# Side-chain swaps in a minibinder against a PAS domain-containing protein

The target is a PAS domain-containing protein from Alphaproteobacteria. The site considered here combines strands, helices and loops, including the end of the chain shown.

Target sequence: MTTADQAIRAQLIVPEQRELFDYWRSKSVDGCYPTRADIQPAELRRVLPSLSLLDVVDGEPARLHVRLAGTRLRDYLGVEITNRFLDEFDLGDQTDYWEAAYREVIRAGRPAQGVISLAPWKQPGVFQFWLRLPLADAEGRIVMVLGHDAFLQSEKAHALAGKANLRIA

Starting minibinder, 71 residues: MKFRRVRADPLEFDGRRVPAVVEVPADPERLRRESAPVIIRFDAGGTIPLSRGSAPLFADQVLRVVEAGAR

The predicted pose of the binder on its target:
């Protein structure tokens, strides 16, 4: 586990995402990221509704195919995304944000996390706390992304962010 | 998309002052969007990509830095 990965773990504010990060890290050997085969859904039952698993499909640009997505994602996004490509969906003004987020995981080869307000036209006052974890093939190339999304109403989102105490001094 | 760094005072994270910078889209029109990425990048490593809409959750001052950068 790299020093950068340890710093990201320390910066995670959603408890379930820290647990998922620790699980994912526990499957790493000698600094290699886990493969898909290392990830066992039965060990992740508590968070399964919030999980996603995306294939990184070669191309220029690479495309992301949703192999599976938990029911919470469908509920908050208002559409079933399983077995479709992410670029099939109109992300509206969130397109730039998610392109940057997935670029960090795929091209930089590192875990990524963040928080975005769910678009006002879908569910005002809901915030999406997300974690994206790379999965590698035997040659170390990033071929999949394991995701988790916590959708929190404004009051709980503020309470959780306040515990993290991130502010400009 | 191209990013630029916006100068900010030291951030506090979990009650500690932590060296970090804020990165935003270089294009002002992209920065004005509600979902514009607002990336906290820590010197020690790691990032927290926020958005213009989520930055206020953590600190009003993050939003003010973003707004100053949009000019």
């Amino acid at each position: 586990m790299t020093t950068a990965d340890q710093a990201i773990r320390a910066q995670l504010i959603v408890p379930e995402q820290r647990e998922l990060f620790d699980y994912w890290r526990s499957k790493s050997v000698d600094g290699c990221y886990p493969t898909r085969a290392d990830i066992q859904p039965a060990e992740l039952r508590r968070v399964l509704p919030s999980l996603s698993l995306l294939d990184v499909v070669d191309g220029e640009p690479a495309r992301l195919h949703v192999r599976l997505a938990g029911t919470r994602l469908r509920d908050y996004l208002g559409v079933e995304i399983t077995n479709r490509f992410l670029d099939e969906f109109d992300l509206g003004d969130q397109t730039d944000y998610w392109e940057a987020a997935y670029r960090e995981v795929i091209r930089a080869g590192r875990p990524a996390q963040g928080v975005i307000s769910l678009a006002p036209w879908k569910q005002p006052g809901v915030f999406q706390f997300w974690l994206r974890l790379p999965l590698a093939d035997a040659e170390g190339r990033i071929v999949m992304v394991l995701g988790h999304d916590a959708f929190l109403q404004s009051e709980k989102a503020h309470a959780l962010a306040g515990k993290a105490n991130l502010r400009i001094a | 998309m191209k990013f630029r760094r916006v100068r900010a005072d030291p951030l506090e994270f979990d009650g500690r002052r932590v060296p970090a910078v804020v990165e935003v889209p270089a294009d002002p029109e992209r920065l004005r969007r509600e979902s514009a990425p607002v990336i906290i990048r820590f010197d020690a490593g790691g990032t927290i990509p926020l958005s213009r809409g989520s930055a206020p959750l953590f600190a009003d001052q993050v939003l003010r830095v973003v707004e100053a950068g949009a000019r």

All structures and binding changes come from computation rather than measurement. Each candidate makes one or more swaps in the parent, the best binder so far, and only a predicted improvement is carried forward.

1. On this prediction, Pro49Phe makes binding far stronger. The starting design has no reliable placement, whereas binder Phe49 packs against target Tyr97, Ala100, Ala101, Glu104, Ala112 and Trp130. Its backbone hydrogen-bonds to target Tyr97 and pairs with Gln113 and Val115. The swap probably supplies both a ring for a largely hydrophobic pocket and the backbone NH that proline lacks for strand pairing. This candidate becomes the parent.

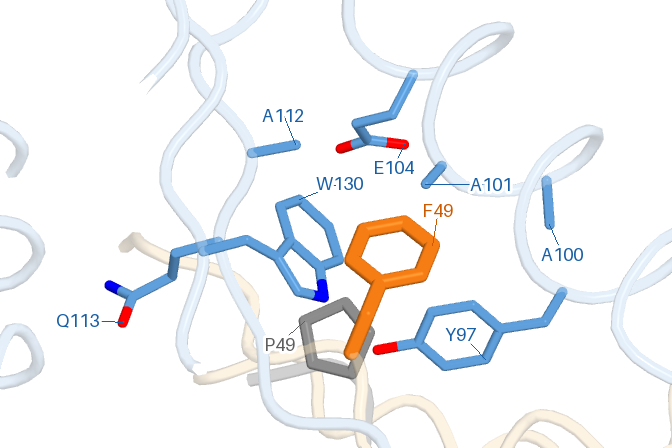
Pro49Phe, with the old side chain gray, the new one orange, and target residues including Tyr97, Glu104 and Trp130 blue. Throughout, dashed lines are the polar contacts of just the one model drawn; only those that persist from model to model count as bonds in the text.

2. The Glu34Pro + Ser54Ala candidate looks, in the model, like neither a better nor a worse binder than the parent. Binder loop position 34 still only grazes the target. Binder Ala54 loses serine's hydrogen bond to the target Val115 backbone but keeps packing against Val115 and Phe127, suggesting that the bond is dispensable.

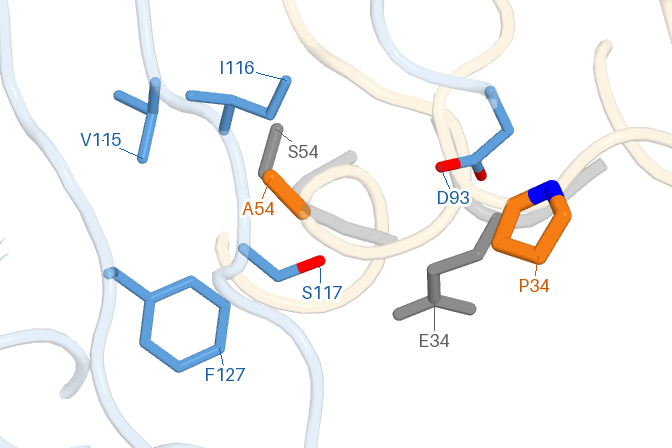
Glu34Pro + Ser54Ala with target Asp93, Val115 and Phe127.

3. Predicted affinity declines sharply with Met1Tyr + Glu12Phe + Phe49Glu + Gln61Met. The binder can no longer be placed with confidence. Putting a charge into the pocket that held binder Phe49 is the likeliest cause, although the accompanying swaps may contribute.

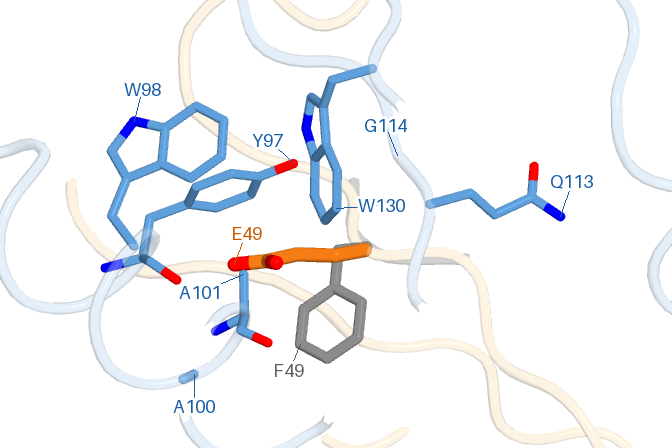
Phe49Glu, overlaid on the parent's pose, with target Tyr97, Ala101 and Trp130.

4. The Met1Tyr + Val62Leu candidate is expected to associate as readily as the parent. Binder Tyr1 adds a hydrogen bond to target Asp96, and helical Leu62 rests against target Ile168. Extra contacts evidently need not bring a gain.

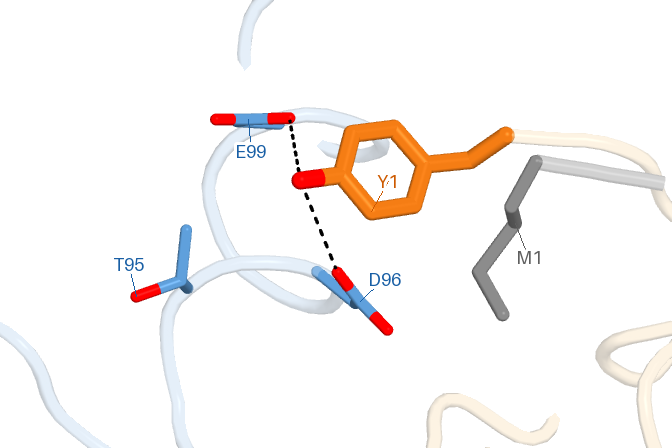
Met1Tyr with target Thr95, Asp96 and Glu99.

5. With Thr47Leu + Val62Glu, the modelled grip neither tightens nor loosens. On the binder's pairing strand, Leu47 packs against target Glu104 and Ala112, where threonine makes only glancing contacts. Binder Glu62 gives up a faint contact with target Ile168.

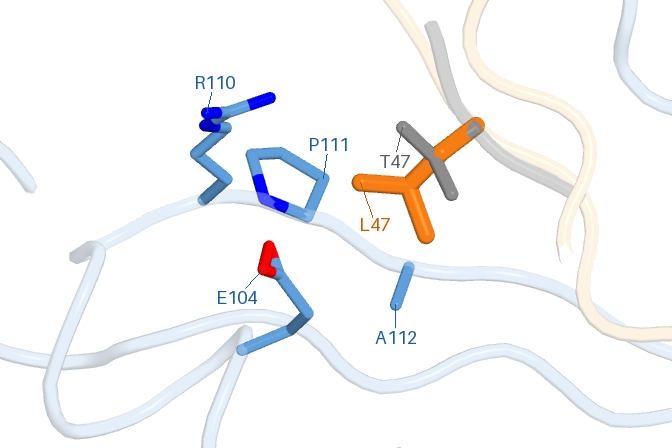
Thr47Leu with target Glu104, Arg110 and Ala112.

6. Next to the parent, Pro37Leu + Ala59Ser is predicted to bind equally well. Leucine takes over proline's nonpolar contact with target Tyr97, while binder loop residue 59 lets go of target Ile168 at no apparent net cost.

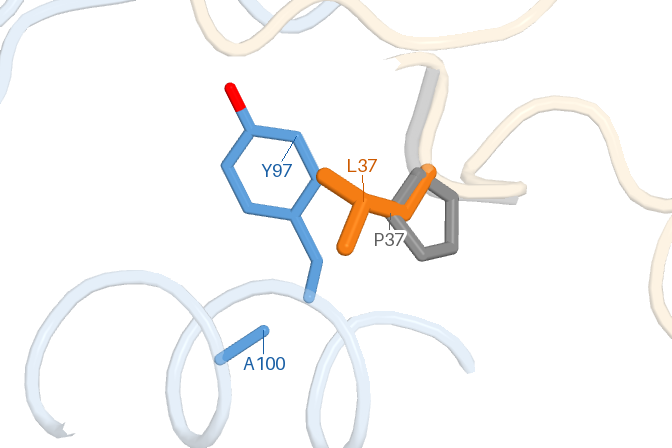
Pro37Leu with target Tyr97 and Ala100.

7. By this calculation, Gly53Tyr makes binding no different. The binder's helical glycine only brushes target Ser117 and Phe127, whereas tyrosine reaches target Pro120. That contact may be too peripheral to matter.

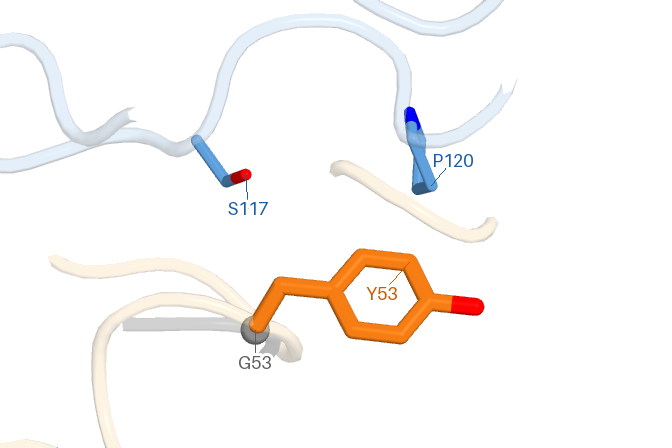
Gly53Tyr with target Ser117 and Pro120.

8. Pro10Glu + Glu12Val + Ala44Arg + Gly45Tyr looks like a worse binder than the parent in the model. Binder Val12 keeps a backbone hydrogen bond to target Arg167 but loses the salt bridge. Binder Tyr45 trades glycine's backbone bond to target Gln11 for packing against Ala4. Binder Glu10 gains a backbone bond to target Ala169, and Arg44 skims the target's like-charged Arg110. The lost polar contacts may outweigh the gains, but no swap is tested alone.

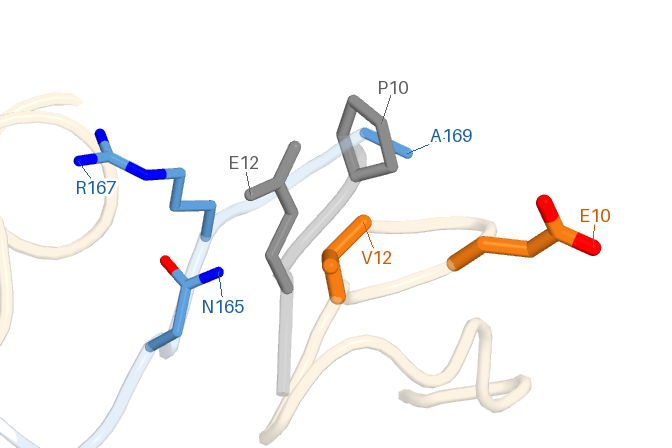
Pro10Glu + Glu12Val with target Asn165, Arg167 and Ala169.

9. Computed affinity for Met1Lys + Ser54Trp shows no real departure from the parent. Binder Trp54 spreads across target Val115, Phe127, Phe129, Ala157, His158 and Ala161. However, serine's hydrogen bond disappears, binder Leu50, Ser51 and Leu57 each lose packing, and Lys1 leaves target Asp96. The large ring seems to gain contacts at its neighbours' expense.

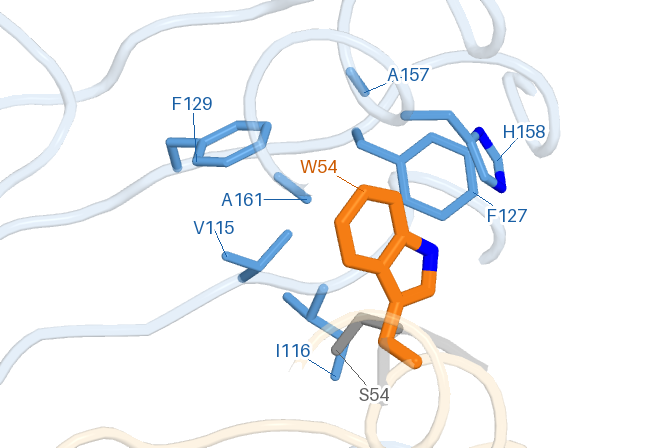
Ser54Trp with target Val115, Phe127, Phe129 and His158.

10. The Pro37Val + Gln61Pro candidate is predicted to associate as readily as the parent. Binder Val37 still lies against target Tyr97, and Pro61 against target Ile168. Strand position 37 thus appears to accept several nonpolar shapes.

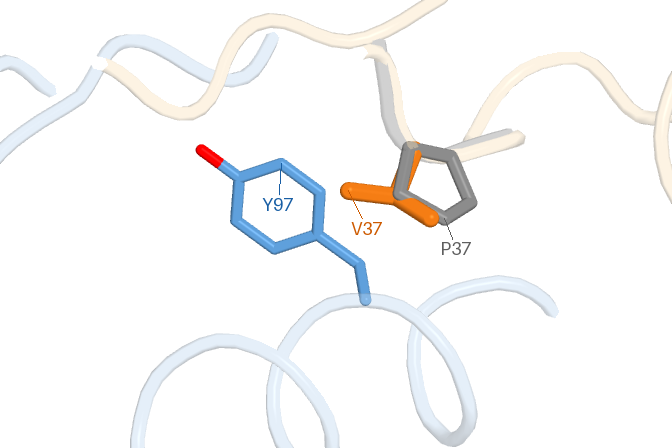
Pro37Val with target Tyr97.

11. Met1His leaves the computed grip about where it was. Methionine packs against target Asp96, while histidine merely skirts Asp96 and Glu99. The binder's first residue seems to matter little.

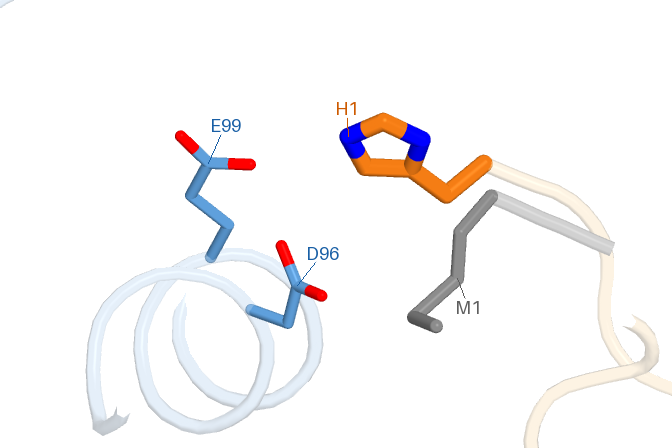
Met1His with target Asp96 and Glu99.

12. Compared with the parent, Glu12Asp + Val18Gln + Ala59Ser + Ala68Arg is predicted to bind better. None of the new residues holds a steady target contact in this model. Binder strand position 12 even loses its salt bridge and backbone bond to target Arg167, and position 59 leaves target Ile168. The contacts do not explain the gain. All four swaps pass into the new parent.

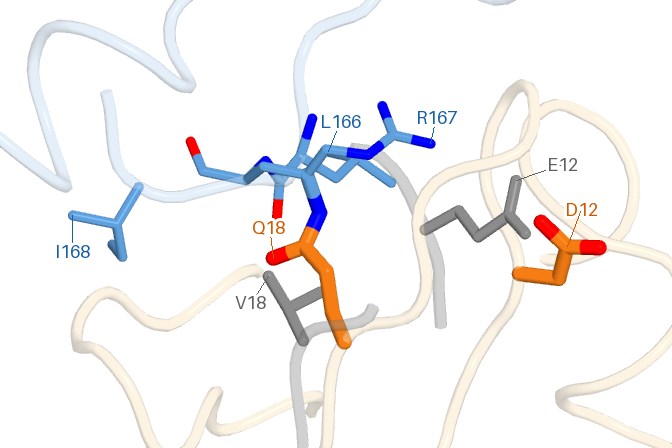
Glu12Asp + Val18Gln with target Leu166, Arg167 and Ile168, the earlier binder overlaid on the candidate's pose.

13. On this prediction, Phe3Met + Phe13Ile + Arg41Asn + Leu57Ile makes binding weaker. Binder Ile57 retains leucine's contacts with target Phe127, Ala157 and His158, and binder positions 3 and 13 have little or no contact before or after. Binder Asn41 loses arginine's salt bridge to target Glu104. That is a plausible but unisolated cause, even though the swap also removes a like charge near target Arg110.

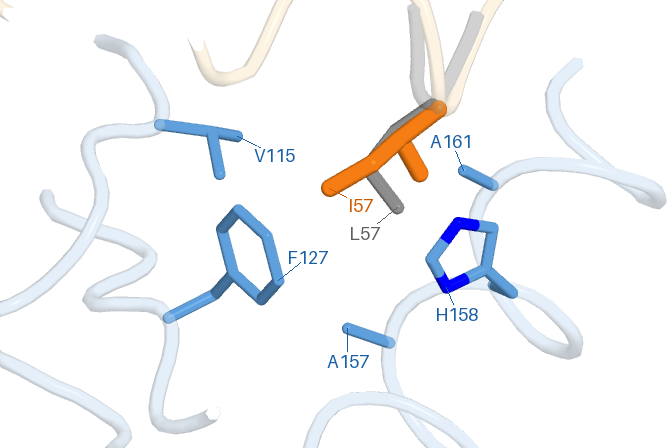
Leu57Ile with target Phe127, Ala157 and His158.

14. As modelled, Phe3Ala + Arg16Val + Arg30Pro + Phe42Arg looks like a far worse binder than the parent. Binder Pro30 removes a salt bridge to target Asp96 and may disrupt its own helix. Binder strand position 42 abandons target Gln11 and Leu166 for a salt bridge to Glu104, while positions 3 and 16 make no steady contact. The pose shifts, breaking the bonds from binder Arg41 to target Glu104 and from the Phe49 backbone to target Tyr97. The harm probably reflects this wider rearrangement.

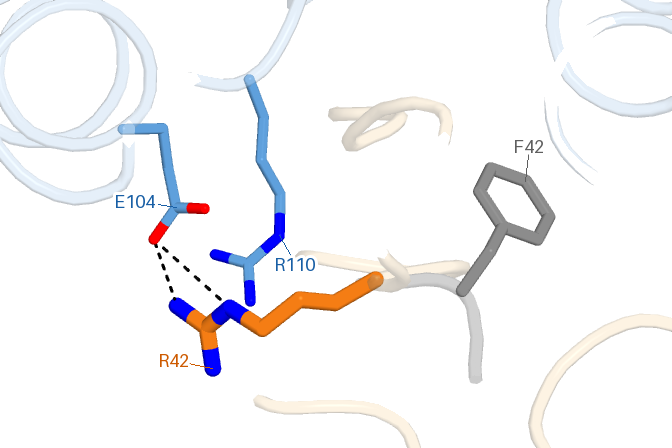
Phe42Arg with target Glu104 and Arg110, the earlier binder overlaid on the candidate's pose.

15. Predicted affinity declines with Gly46His. Glycine lightly touches target Gln11, whereas histidine presses against both Ala7 and Gln11. Despite other added contacts, binder Phe42 loses target Gln11 and binder Ser35 loses a hydrogen bond to target Asp93. A bulky side chain at this strand position may unsettle the existing fit.

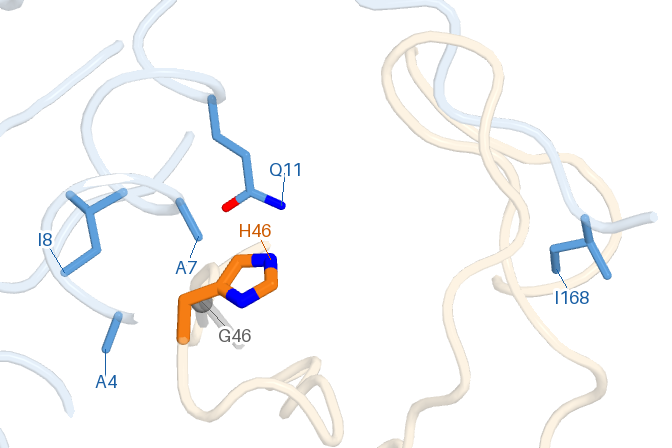
Gly46His with target Ala7, Ile8 and Gln11.

16. The Ala8Ile + Arg16Met candidate is expected to associate more readily than the parent. Binder loop position 8 still has no steady contact. Binder Met16, unlike arginine, packs from its strand against target Ala10, although binder Phe58 loses target Ile13. A nonpolar side chain plausibly suits this helical alanine, but either swap could be responsible. Both enter the new parent.

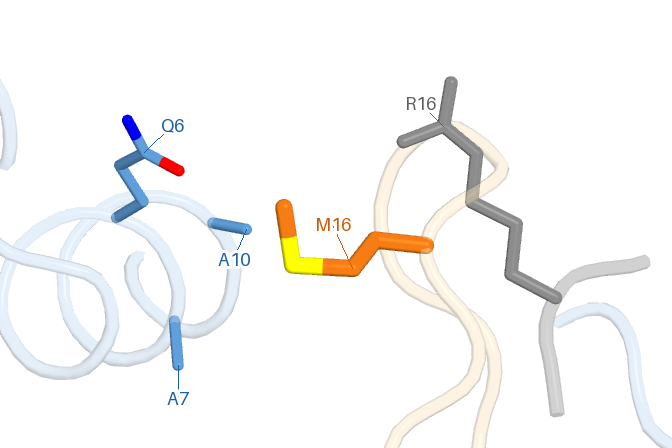
Arg16Met with target Gln6, Ala7 and Ala10, the earlier binder overlaid on the candidate's pose.

17. With Asp12Glu + Met16Leu + Ala20Pro + Gly53Ala, the predicted grip neither tightens nor loosens. Binder Leu16 only grazes the target helix around Ala10, binder positions 12 and 53 remain marginal, and position 20 stays out of contact. Methionine's closer packing therefore appears inessential.

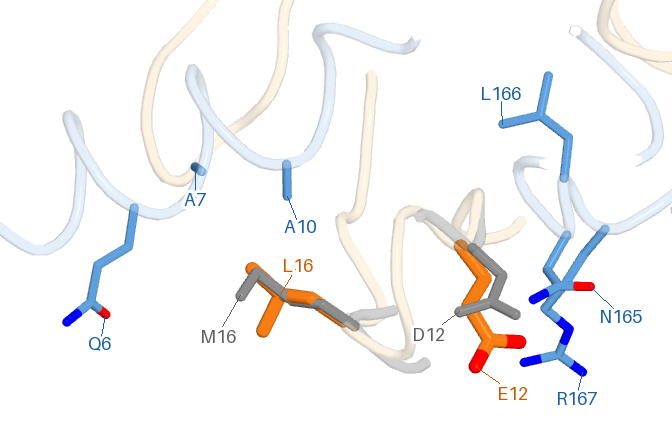
Asp12Glu + Met16Leu with target Ala7, Ala10, Asn165 and Leu166.

18. Next to the parent, Ser35Asn is computed to bind equally well. This binder loop residue keeps its side-chain hydrogen bond to target Asp93, loses the backbone one, and adds packing against target Ile116. Either small polar residue seems to serve.

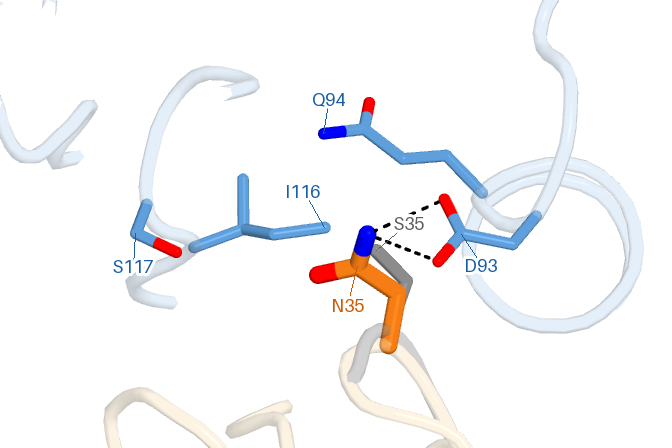
Ser35Asn with target Asp93, Gln94 and Ile116.

The best design overall is candidate 16, predicted to bind far better than the start. It carries Ala8Ile + Glu12Asp + Arg16Met + Val18Gln + Pro49Phe + Ala59Ser + Ala68Arg.

Final sequence: MKFRRVRIDPLDFDGMRQPAVVEVPADPERLRRESAPVIIRFDAGGTIFLSRGSAPLFSDQVLRVVERGAR

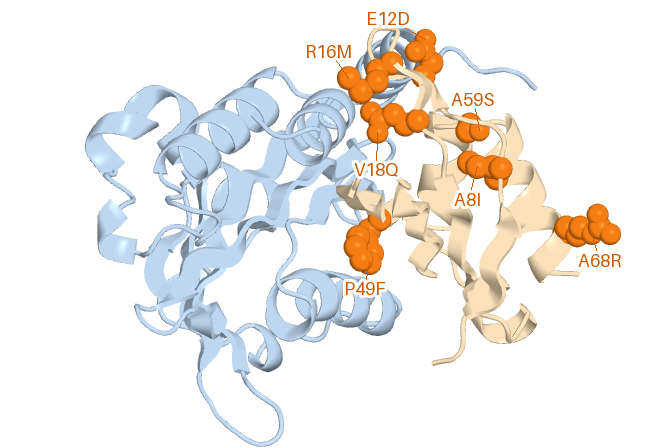
The final complex, with the target pale blue, the binder pale orange, and side chains that differ from the start as orange spheres.

Above all, the predictions favor a binder strand that pairs with target Gln113 and Val115 and sets phenylalanine 49 into the pocket lined by target Tyr97, Ala101 and Trp130. Around this anchor, they favor a nonpolar binder residue at 37 against target Tyr97 and an aliphatic one at 57 against target Phe127. Binder Phe13, Met16, Gln18 and Phe42 cover the target helix around Ala10 and Gln11 in the final model, although their separate contributions are unknown.

The favored polar contacts join binder Arg30 and Arg41 to target Asp96 and Glu104, respectively, and a small hydrogen-bonding residue at binder position 35 to target Asp93. Extra bulk at binder positions 1, 53 and 54 brings no predicted benefit. The predictions argue against proline at binder position 49 and histidine at 46. With less certainty, because these swaps come in groups, they also disfavor a charge at 42 or 49, bulk at 45, and loss of the arginines at 30 and 41.